Researcher: The target is S-adenosylmethionine decarboxylase proenzyme from Thermodesulfobacteriota, possibly just one domain of it.

Target sequence: MICAGKHLILELWGCKGEILDSESLIKEMLKKGVEVCGAKLKEIKTHKFNPQGLSAVALLNESYLSIHSWPEVGYAAVDIYTCAPHVDPERIVEIVKTYLRPQKMHMLNLSRGVTH

Starting minibinder: RKSFAAQFSPRQLRSFGERFGALFELLPDDPELVEAAYEALLAQYPDPEMQRIINDAYRRFQEANQ

Backbone model:
């Protein structure tokens, strides 16, 4: 069965470095995003970089939500990939904006699924 | 698009590679999820230097999972 999922990429600029370097705040954001979008969280995995910044993934059923942060640049990239028809990824976008408070955000909407 | 990579130092560009590699490692051993993440990165960063960084990270991940 081909996954006709939704795939959104968020690029966030002008974030405060201390927020982007907070593993606990980022984990809280991911948990909340999963909760509000209607998905069941399976696991959150993180990786911290030296001297700063992190990558984190929230695993869902056949889906994921990820973030990479560069505190020294004030930049974060969020990836939202979901195959579940009942999941609303737009609610995740609002959570990300609330937690990271970017000065500017770009969104790319990718076509997923091979349905032609 | 203008060159995304040109606005970063070599050290900063290495930091992108580190994040991309970490992403592939953090995802489950599920080819569909890893491929979706890989394709998303290629679409997000069309800059040729970023393309090379993404492909290098993906290749290293594939070699580590043989």
């Amino acid at each position: 069965m081909i996954c006709a999922g939704k795939h959104l990429i968020l690029e966030l600029w002008g974030c405060k470095g201390e927020i982007l370097d907070s593993e606990s705040l980022i984990k809280e954001m991911l948990k909340k995003g999963v909760e509000v979008c209607g998905a069941k969280l399976k696991e959150i995995k993180t990786h911290k970089f030296n001297p700063q910044g992190l990558s984190a993934v929230a695993l869902l059923n056949e889906s994921y939500l990820s973030i990479h942060s560069w505190p020294e640049v004030g930049y974060a990239a969020v990836d939202i990939y979901t195959c579940a028809p009942h999941v609303d990824p737009e609610r995740i976008v609002e959570i990300v904006k609330t937690y990271l408070r970017p000065q500017k955000m770009h969104m790319l909407n990718l076509s997923r699924g091979v349905t032609h | 698009r203008k060159s995304f990579a040109a606005q970063f130092s070599p050290r900063q560009l290495r930091s992108f590679g580190e994040r991309f590699g970490a992403l592939f490692e953090l995802l489950p051993d599920d080819p569909e999820l890893v491929e979706a993440a890989y394709e998303a990165l290629l679409a997000q960063y069309p800059d040729p230097e970023m393309q090379r960084i993404i492909n290098d990270a993906y290749r290293r991940f594939q070699e580590a999972n043989q």

Modeller: Every structure and outcome here is a computed prediction, with no measurements behind it.

Researcher: Is the R1G/S15T/L23M/A37K variant predicted to hold onto the target as well as the starting design?

Modeller: Yes, and even better, so it becomes the parent. In the binder's first helix, Leu23 touches the target's His68, while Met23 also reaches Ser55, Ala56, Val57 and Ser66. In the second helix, Ala37 merely rests against target Tyr64, whereas Lys37 adds hydrogen bonds to Ser66 and His68 and a salt bridge to Asp79. Thr15 keeps serine's hydrogen bond to target Trp70, and position 1 stays uninvolved. The longer side chains plausibly explain the gain, though neither is isolated.

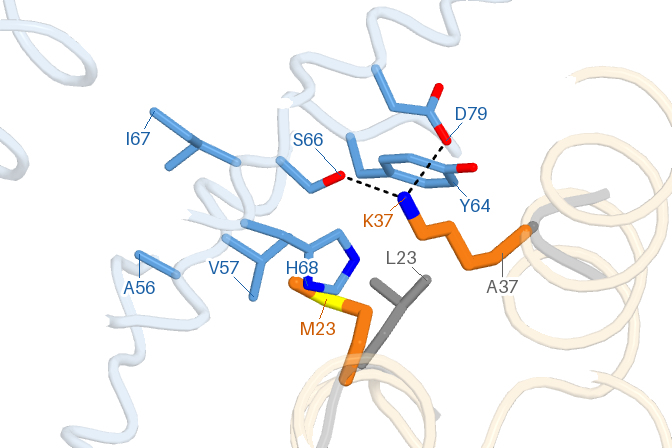
L23M and A37K near target Val57, Tyr64, Ser66, His68 and Asp79, with old side chains gray, new ones orange and target residues blue. In every panel, a dashed line is a polar contact in that particular model; the text goes by what most predictions agree on, which may be fewer bonds.

Researcher: What happens to binding with R19N/Y45H?

Modeller: It likely drops sharply, so the parent stays. The binder's Arg19 lies against target Phe49, His68 and Trp70 and hydrogen-bonds to the backbone of Gln52 and Ser69. Asn19 is probably too short for that, and reaches only His47 and Phe49. In the binder's loop, His45 still touches target Tyr75 but loses tyrosine's hydrogen bond to it. Either loss could matter.

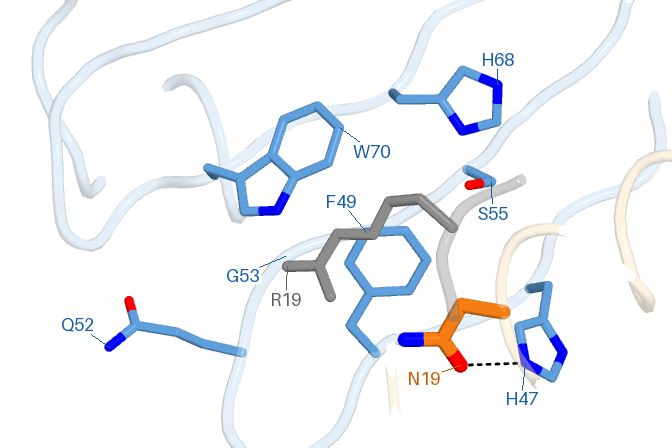
R19N beside target His47, Phe49, Gln52, His68 and Trp70.

Researcher: Say whether Q12V/M23Q raises predicted binding.

Modeller: It doesn't; it lowers it greatly, and no reliable bound structure emerges. The parent's Gln12 only grazes target Val73, while its Met23 nestles against the target's strands. I suspect a polar amide is poorly suited to that enclosed spot, but there are no new contacts to check.

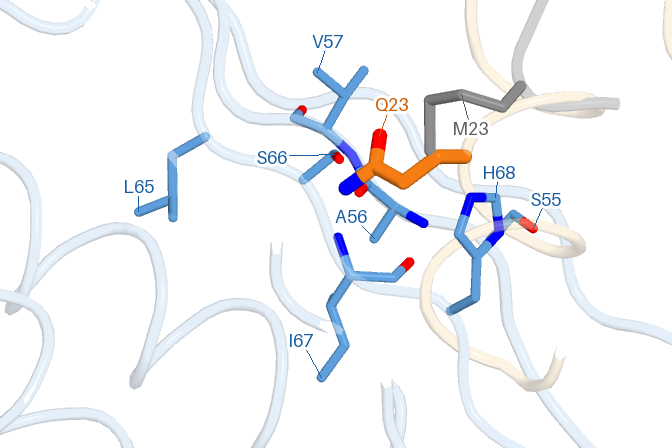
M23Q laid onto the parent's pose, near target Ser55, Ala56, Val57 and His68.

Researcher: How would Q12L/A36V change the binder's engagement with the target?

Modeller: It is predicted to strengthen engagement, and both changes carry forward. Leu12 settles against Glu72 in a target loop that glutamine hardly touches. Val36 keeps alanine's contact with target Tyr81, adds Tyr64, and hydrogen-bonds through its backbone to Arg112. Extra nonpolar packing may help at either site.

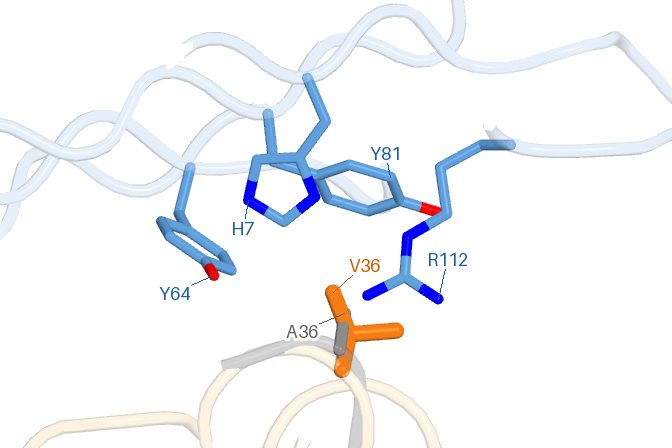
A36V among target His7, Tyr64, Tyr81 and Arg112.

Researcher: Is complex formation favoured or disfavoured by M23D/K37A?

Modeller: Strongly disfavoured in the prediction, with no dependable pose, so the parent stays. Aspartate puts a charge where the binder's Met23 packs, and Ala37 cannot make lysine's bonds to target Ser66 and Asp79. Burying a charge and losing a salt bridge could both be costly.

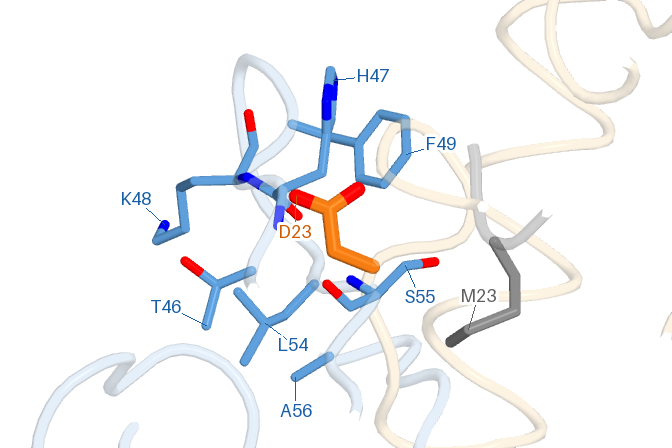
M23D overlaid on the parent's pose, with target His47, Phe49, Ser55 and Ala56.

Researcher: If we introduced K2R/M23L/V36R/Q44R, should we expect the binder to improve?

Modeller: No, expect a decline from the parent. Leu23 keeps most of methionine's contacts but misses target Val57. Arg36 hydrogen-bonds to target Tyr81 while leaving Tyr64, and the binder's Glu39 loses its salt bridge to Arg112. Arg44 trades glutamine's hydrogen bond with target Glu11 for bonds to the backbone of Leu10 and Val78. Position 2 makes no lasting contact either way. The cause could lie in several places.

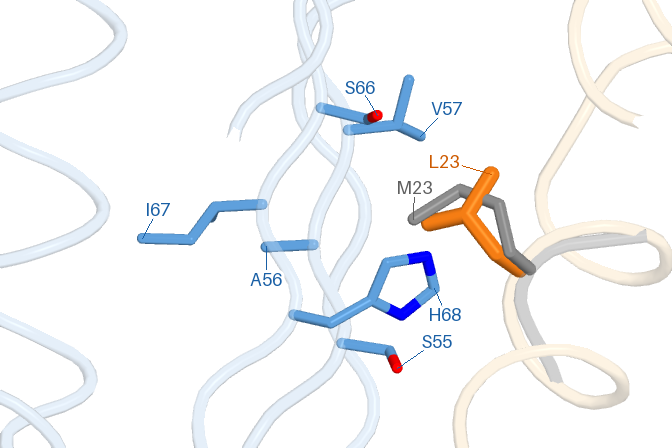
M23L against target Ser55, Ala56, Val57, Ser66 and His68.

Researcher: Does the Q7Y/F16L variant still hold onto the target as well as the parent?

Modeller: No, it is predicted to hold on less well. The binder's Phe16 lies against target Trp70 and Tyr75, but Leu16 reaches only Trp70. Tyr7 packs against Trp13, which glutamine just brushes, yet the binder's Phe8 loses that same partner. A flat ring may fit this aromatic patch better than leucine does.

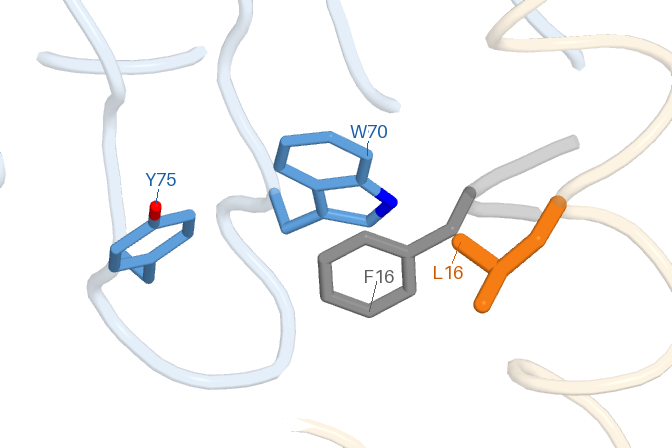
F16L next to target Trp70 and Tyr75.

Researcher: What happens to binding in the Q7N/F16M/E18D/A22S variant?

Modeller: It likely falls a long way. Met16 also keeps target Trp70 and loses Tyr75, and Asn7 gives up a faint touch on Trp13. Asp18 sits closer to target Phe49, while Ser22 keeps alanine's contacts with His47 and Phe49 and adds a hydrogen bond to Ser55. Polar groups pay to shed water, which may cancel those gains, but the contacts don't account for so large a fall.

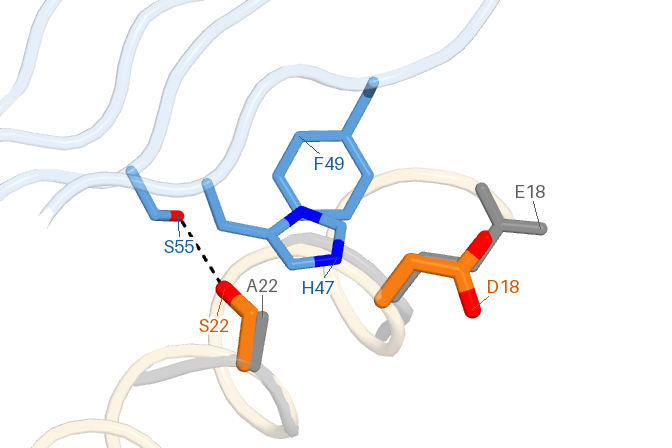
A22S and E18D near target His47, Phe49 and Ser55.

Researcher: Say whether F16M/E18Q/V36R/Q44R raises binding.

Modeller: It doesn't; predicted binding is far lower. Met16 again misses target Tyr75, Arg36 again leaves Tyr64, and Gln18 skims Phe49 as glutamate does. Arg44 now forms a salt bridge with target Glu11 alongside its backbone bonds, but that attractive pairing doesn't rescue the variant. Losing the binder's Phe16 is a recurring suspect.

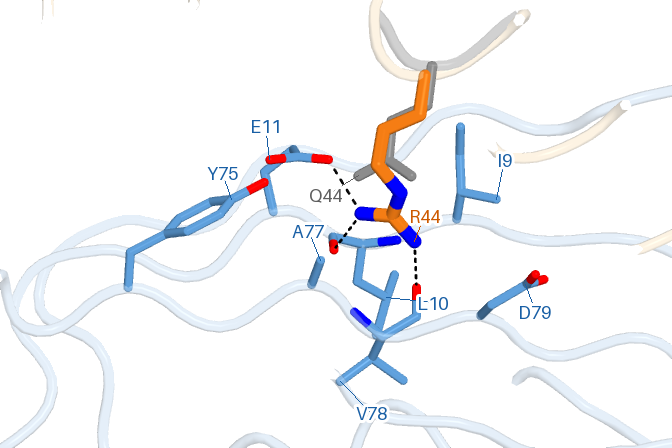
Q44R among target Ile9, Leu10, Glu11, Ala77 and Val78.

Researcher: How would F8E/E18N change engagement?

Modeller: It weakens engagement in the model. Phe8, in the binder's opening loop, rests on target Trp13 and Val73, whereas Glu8 finds no stable partner. Asn18 moves closer to target Phe49. Replacing a ring with a charge beside nonpolar residues seems the likelier problem.

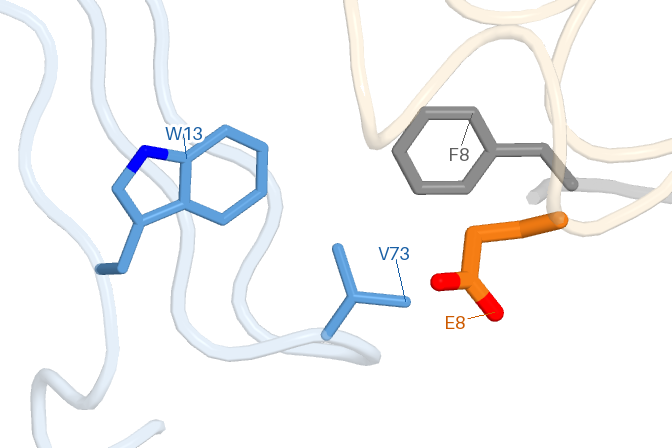
F8E by target Trp13 and Val73.

Researcher: Is complex formation predicted to be favoured or disfavoured by Q7Y/L12F?

Modeller: Disfavoured. Tyr7 makes no lasting contact this time, while Phe12 extends leucine's packing from target Glu72 to Trp70 and Val73. However, the binder's Arg19 loses a salt bridge to Glu72, and its Phe20 leaves Trp70. The larger ring may disturb its neighbours, though Tyr7 could also be responsible.

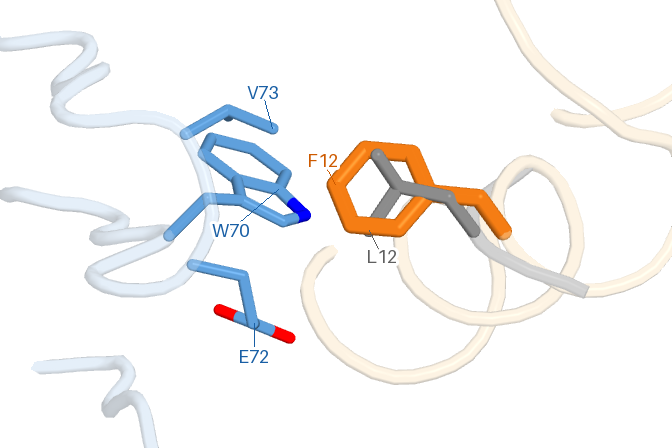
L12F against target Trp70, Glu72 and Val73.

Researcher: If we introduced F16L/K37F, should we expect an improvement?

Modeller: No, expect a steep decline. Leu16 again loses target Tyr75. Phe37 packs against target Tyr64 and His68, but cannot replace lysine's hydrogen bond to Ser66 or its salt bridge to Asp79. This fares worse than the other Leu16 variant, suggesting that the site needs lysine's charged tip as well as its bulk.

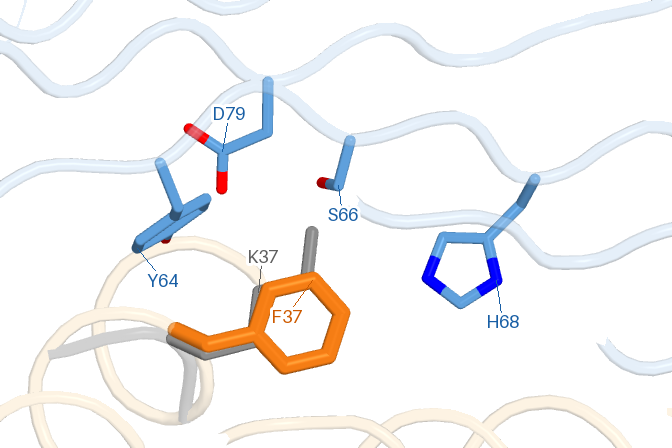
K37F among target Tyr64, Ser66, His68 and Asp79.

Researcher: Does the F16Y/Y45F variant hold on as well as the parent?

Modeller: No, its predicted hold is much weaker. Tyr16 keeps target Trp70 and hydrogen-bonds to Glu72, but loses Tyr75. Phe45 packs against Trp70 and Tyr75, yet lacks the hydroxyl that bonds to Tyr75. Both binder positions remain aromatic, so the placement of that hydroxyl appears to matter, at one site or both.

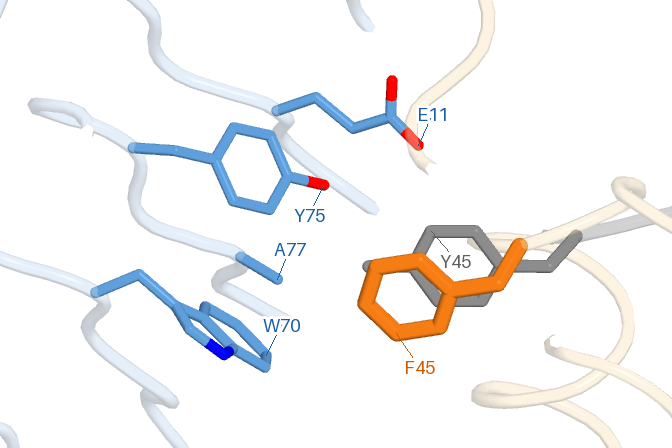
Y45F near target Glu11, Trp70, Tyr75 and Ala77.

Researcher: What happens to binding with V36G/A43E?

Modeller: It likely stays put, and the parent is retained. Gly36 gives up valine's packing against target Tyr64 and Tyr81, while Glu43 touches Leu110 as alanine does. The binder's Leu33 picks up Tyr64, which may compensate. Valine therefore looks dispensable, even though it arrived in an improved variant.

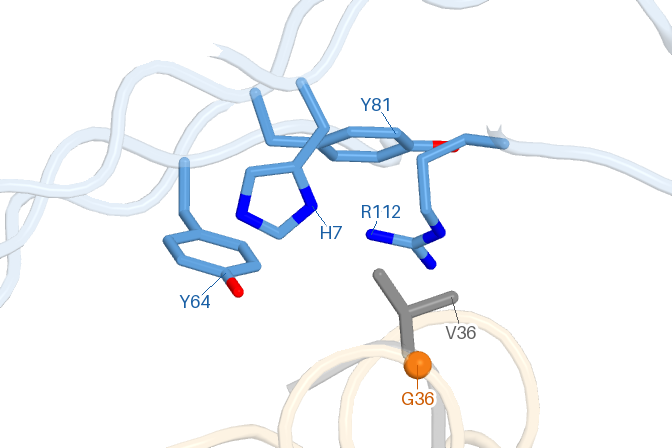
V36G with target His7, Tyr64, Tyr81 and Arg112.

Researcher: Say whether L27M/P28K raises predicted binding.

Modeller: It does, and this is the new parent. At the end of the binder's first helix, Met27 keeps leucine's contact with target Tyr64 and adds Val57. In the following loop, Lys28 loses proline's contact with target Leu59 and gains no steady partner. The binder's Asp29, however, now forms a salt bridge with target Lys45. Removing the rigid proline may let the loop settle differently, or the added packing may help.

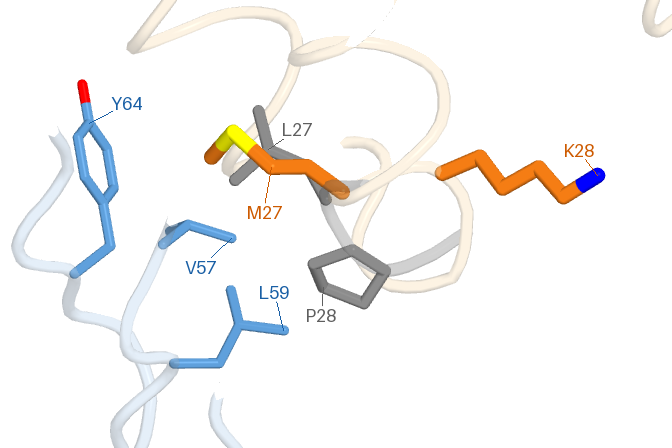
L27M and P28K near target Val57, Leu59 and Tyr64.

Researcher: How would L26S/Q44I change engagement?

Modeller: It is expected to weaken it. The binder's Leu26 covers target Lys45, Thr46, His47, Ser55 and Val57, whereas little Ser26 retains only Lys45, including the backbone hydrogen bond. Ile44 still touches target Ile9 but cannot hydrogen-bond to Glu11, and the binder's Asp29 loses its salt bridge. Lost packing and lost polar bonds may both contribute.

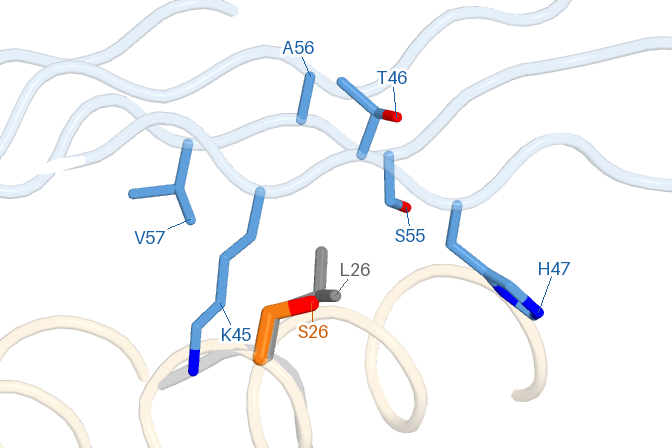
L26S beside target Lys45, Thr46, His47, Ser55 and Val57.

Researcher: Is complex formation favoured or disfavoured by M27L/V36R?

Modeller: Neither; it is predicted to be about the same, so the parent stays. Leu27 loses methionine's packing and only brushes target Val57 and Leu59. Arg36 leaves target Tyr64 and hydrogen-bonds to Tyr81, but sits near the like-charged Arg112. Unless these effects cancel, both binder positions are forgiving. That hints that P28K matters in the previous gain, and that the earlier Arg36 variants suffer from their other changes.

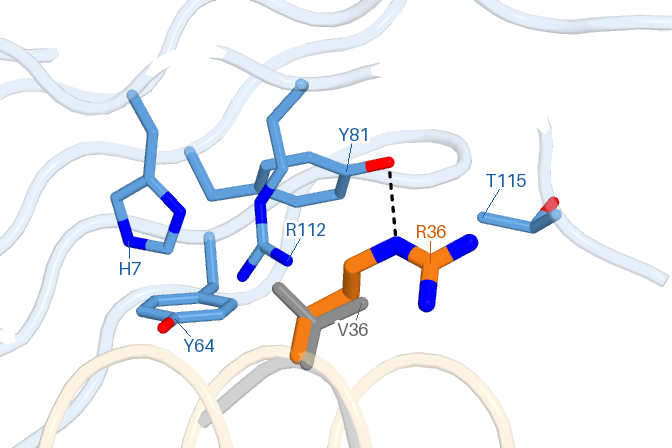
V36R near target Tyr64, Tyr81 and Arg112.

Researcher: Which design comes out best overall?

Modeller: The current parent, carrying R1G/Q12L/S15T/L23M/L27M/P28K/A36V/A37K. It is predicted to bind far better than the starting design, with a confidently modelled interface.

Final sequence: GKSFAAQFSPRLLRTFGERFGAMFELMKDDPELVEVKYEALLAQYPDPEMQRIINDAYRRFQEANQ

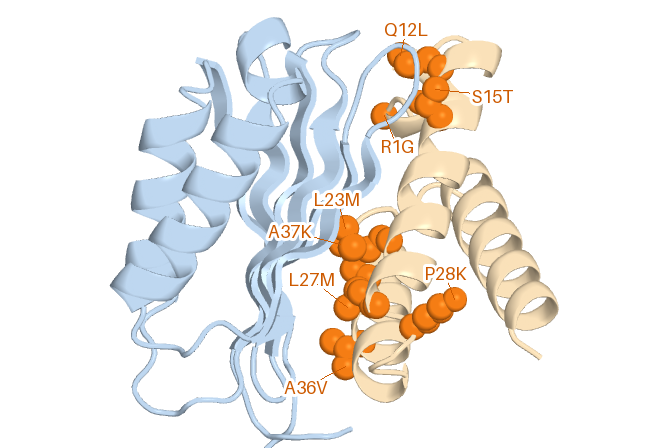
The final complex, with the target pale blue, the binder pale orange and side chains that differ from the start as orange spheres.

Researcher: What does this target want from a binder?

Modeller: The predictions favour nonpolar packing across its strands, anchored by well-placed polar groups, though every inference comes from combined changes. On the binder's first helix, they favour Met23 and Leu26 over the surface around target Ser55 and Val57, Phe16 against Trp70 and Tyr75, and a long Arg19 reaching the backbone of Gln52 and Ser69. Binder Phe8 suits target Trp13 and Val73, with Leu12 beside Glu72.

Further along, they favour Lys37 paired with target Asp79, Gln44 bonded to Glu11, and Tyr45's hydroxyl bonded to Tyr75. Binder position 36 appears tolerant, as do 27 and 43 on thinner evidence, and the loop may do better without Pro28.

They argue against polar or charged side chains at binder position 23, a charge at 8, shorter side chains at 19 or 26, replacing Phe16, and removing the charge at 37. An added ring or hydrogen bond is no guarantee of better predicted binding, especially when an existing anchor is lost with it.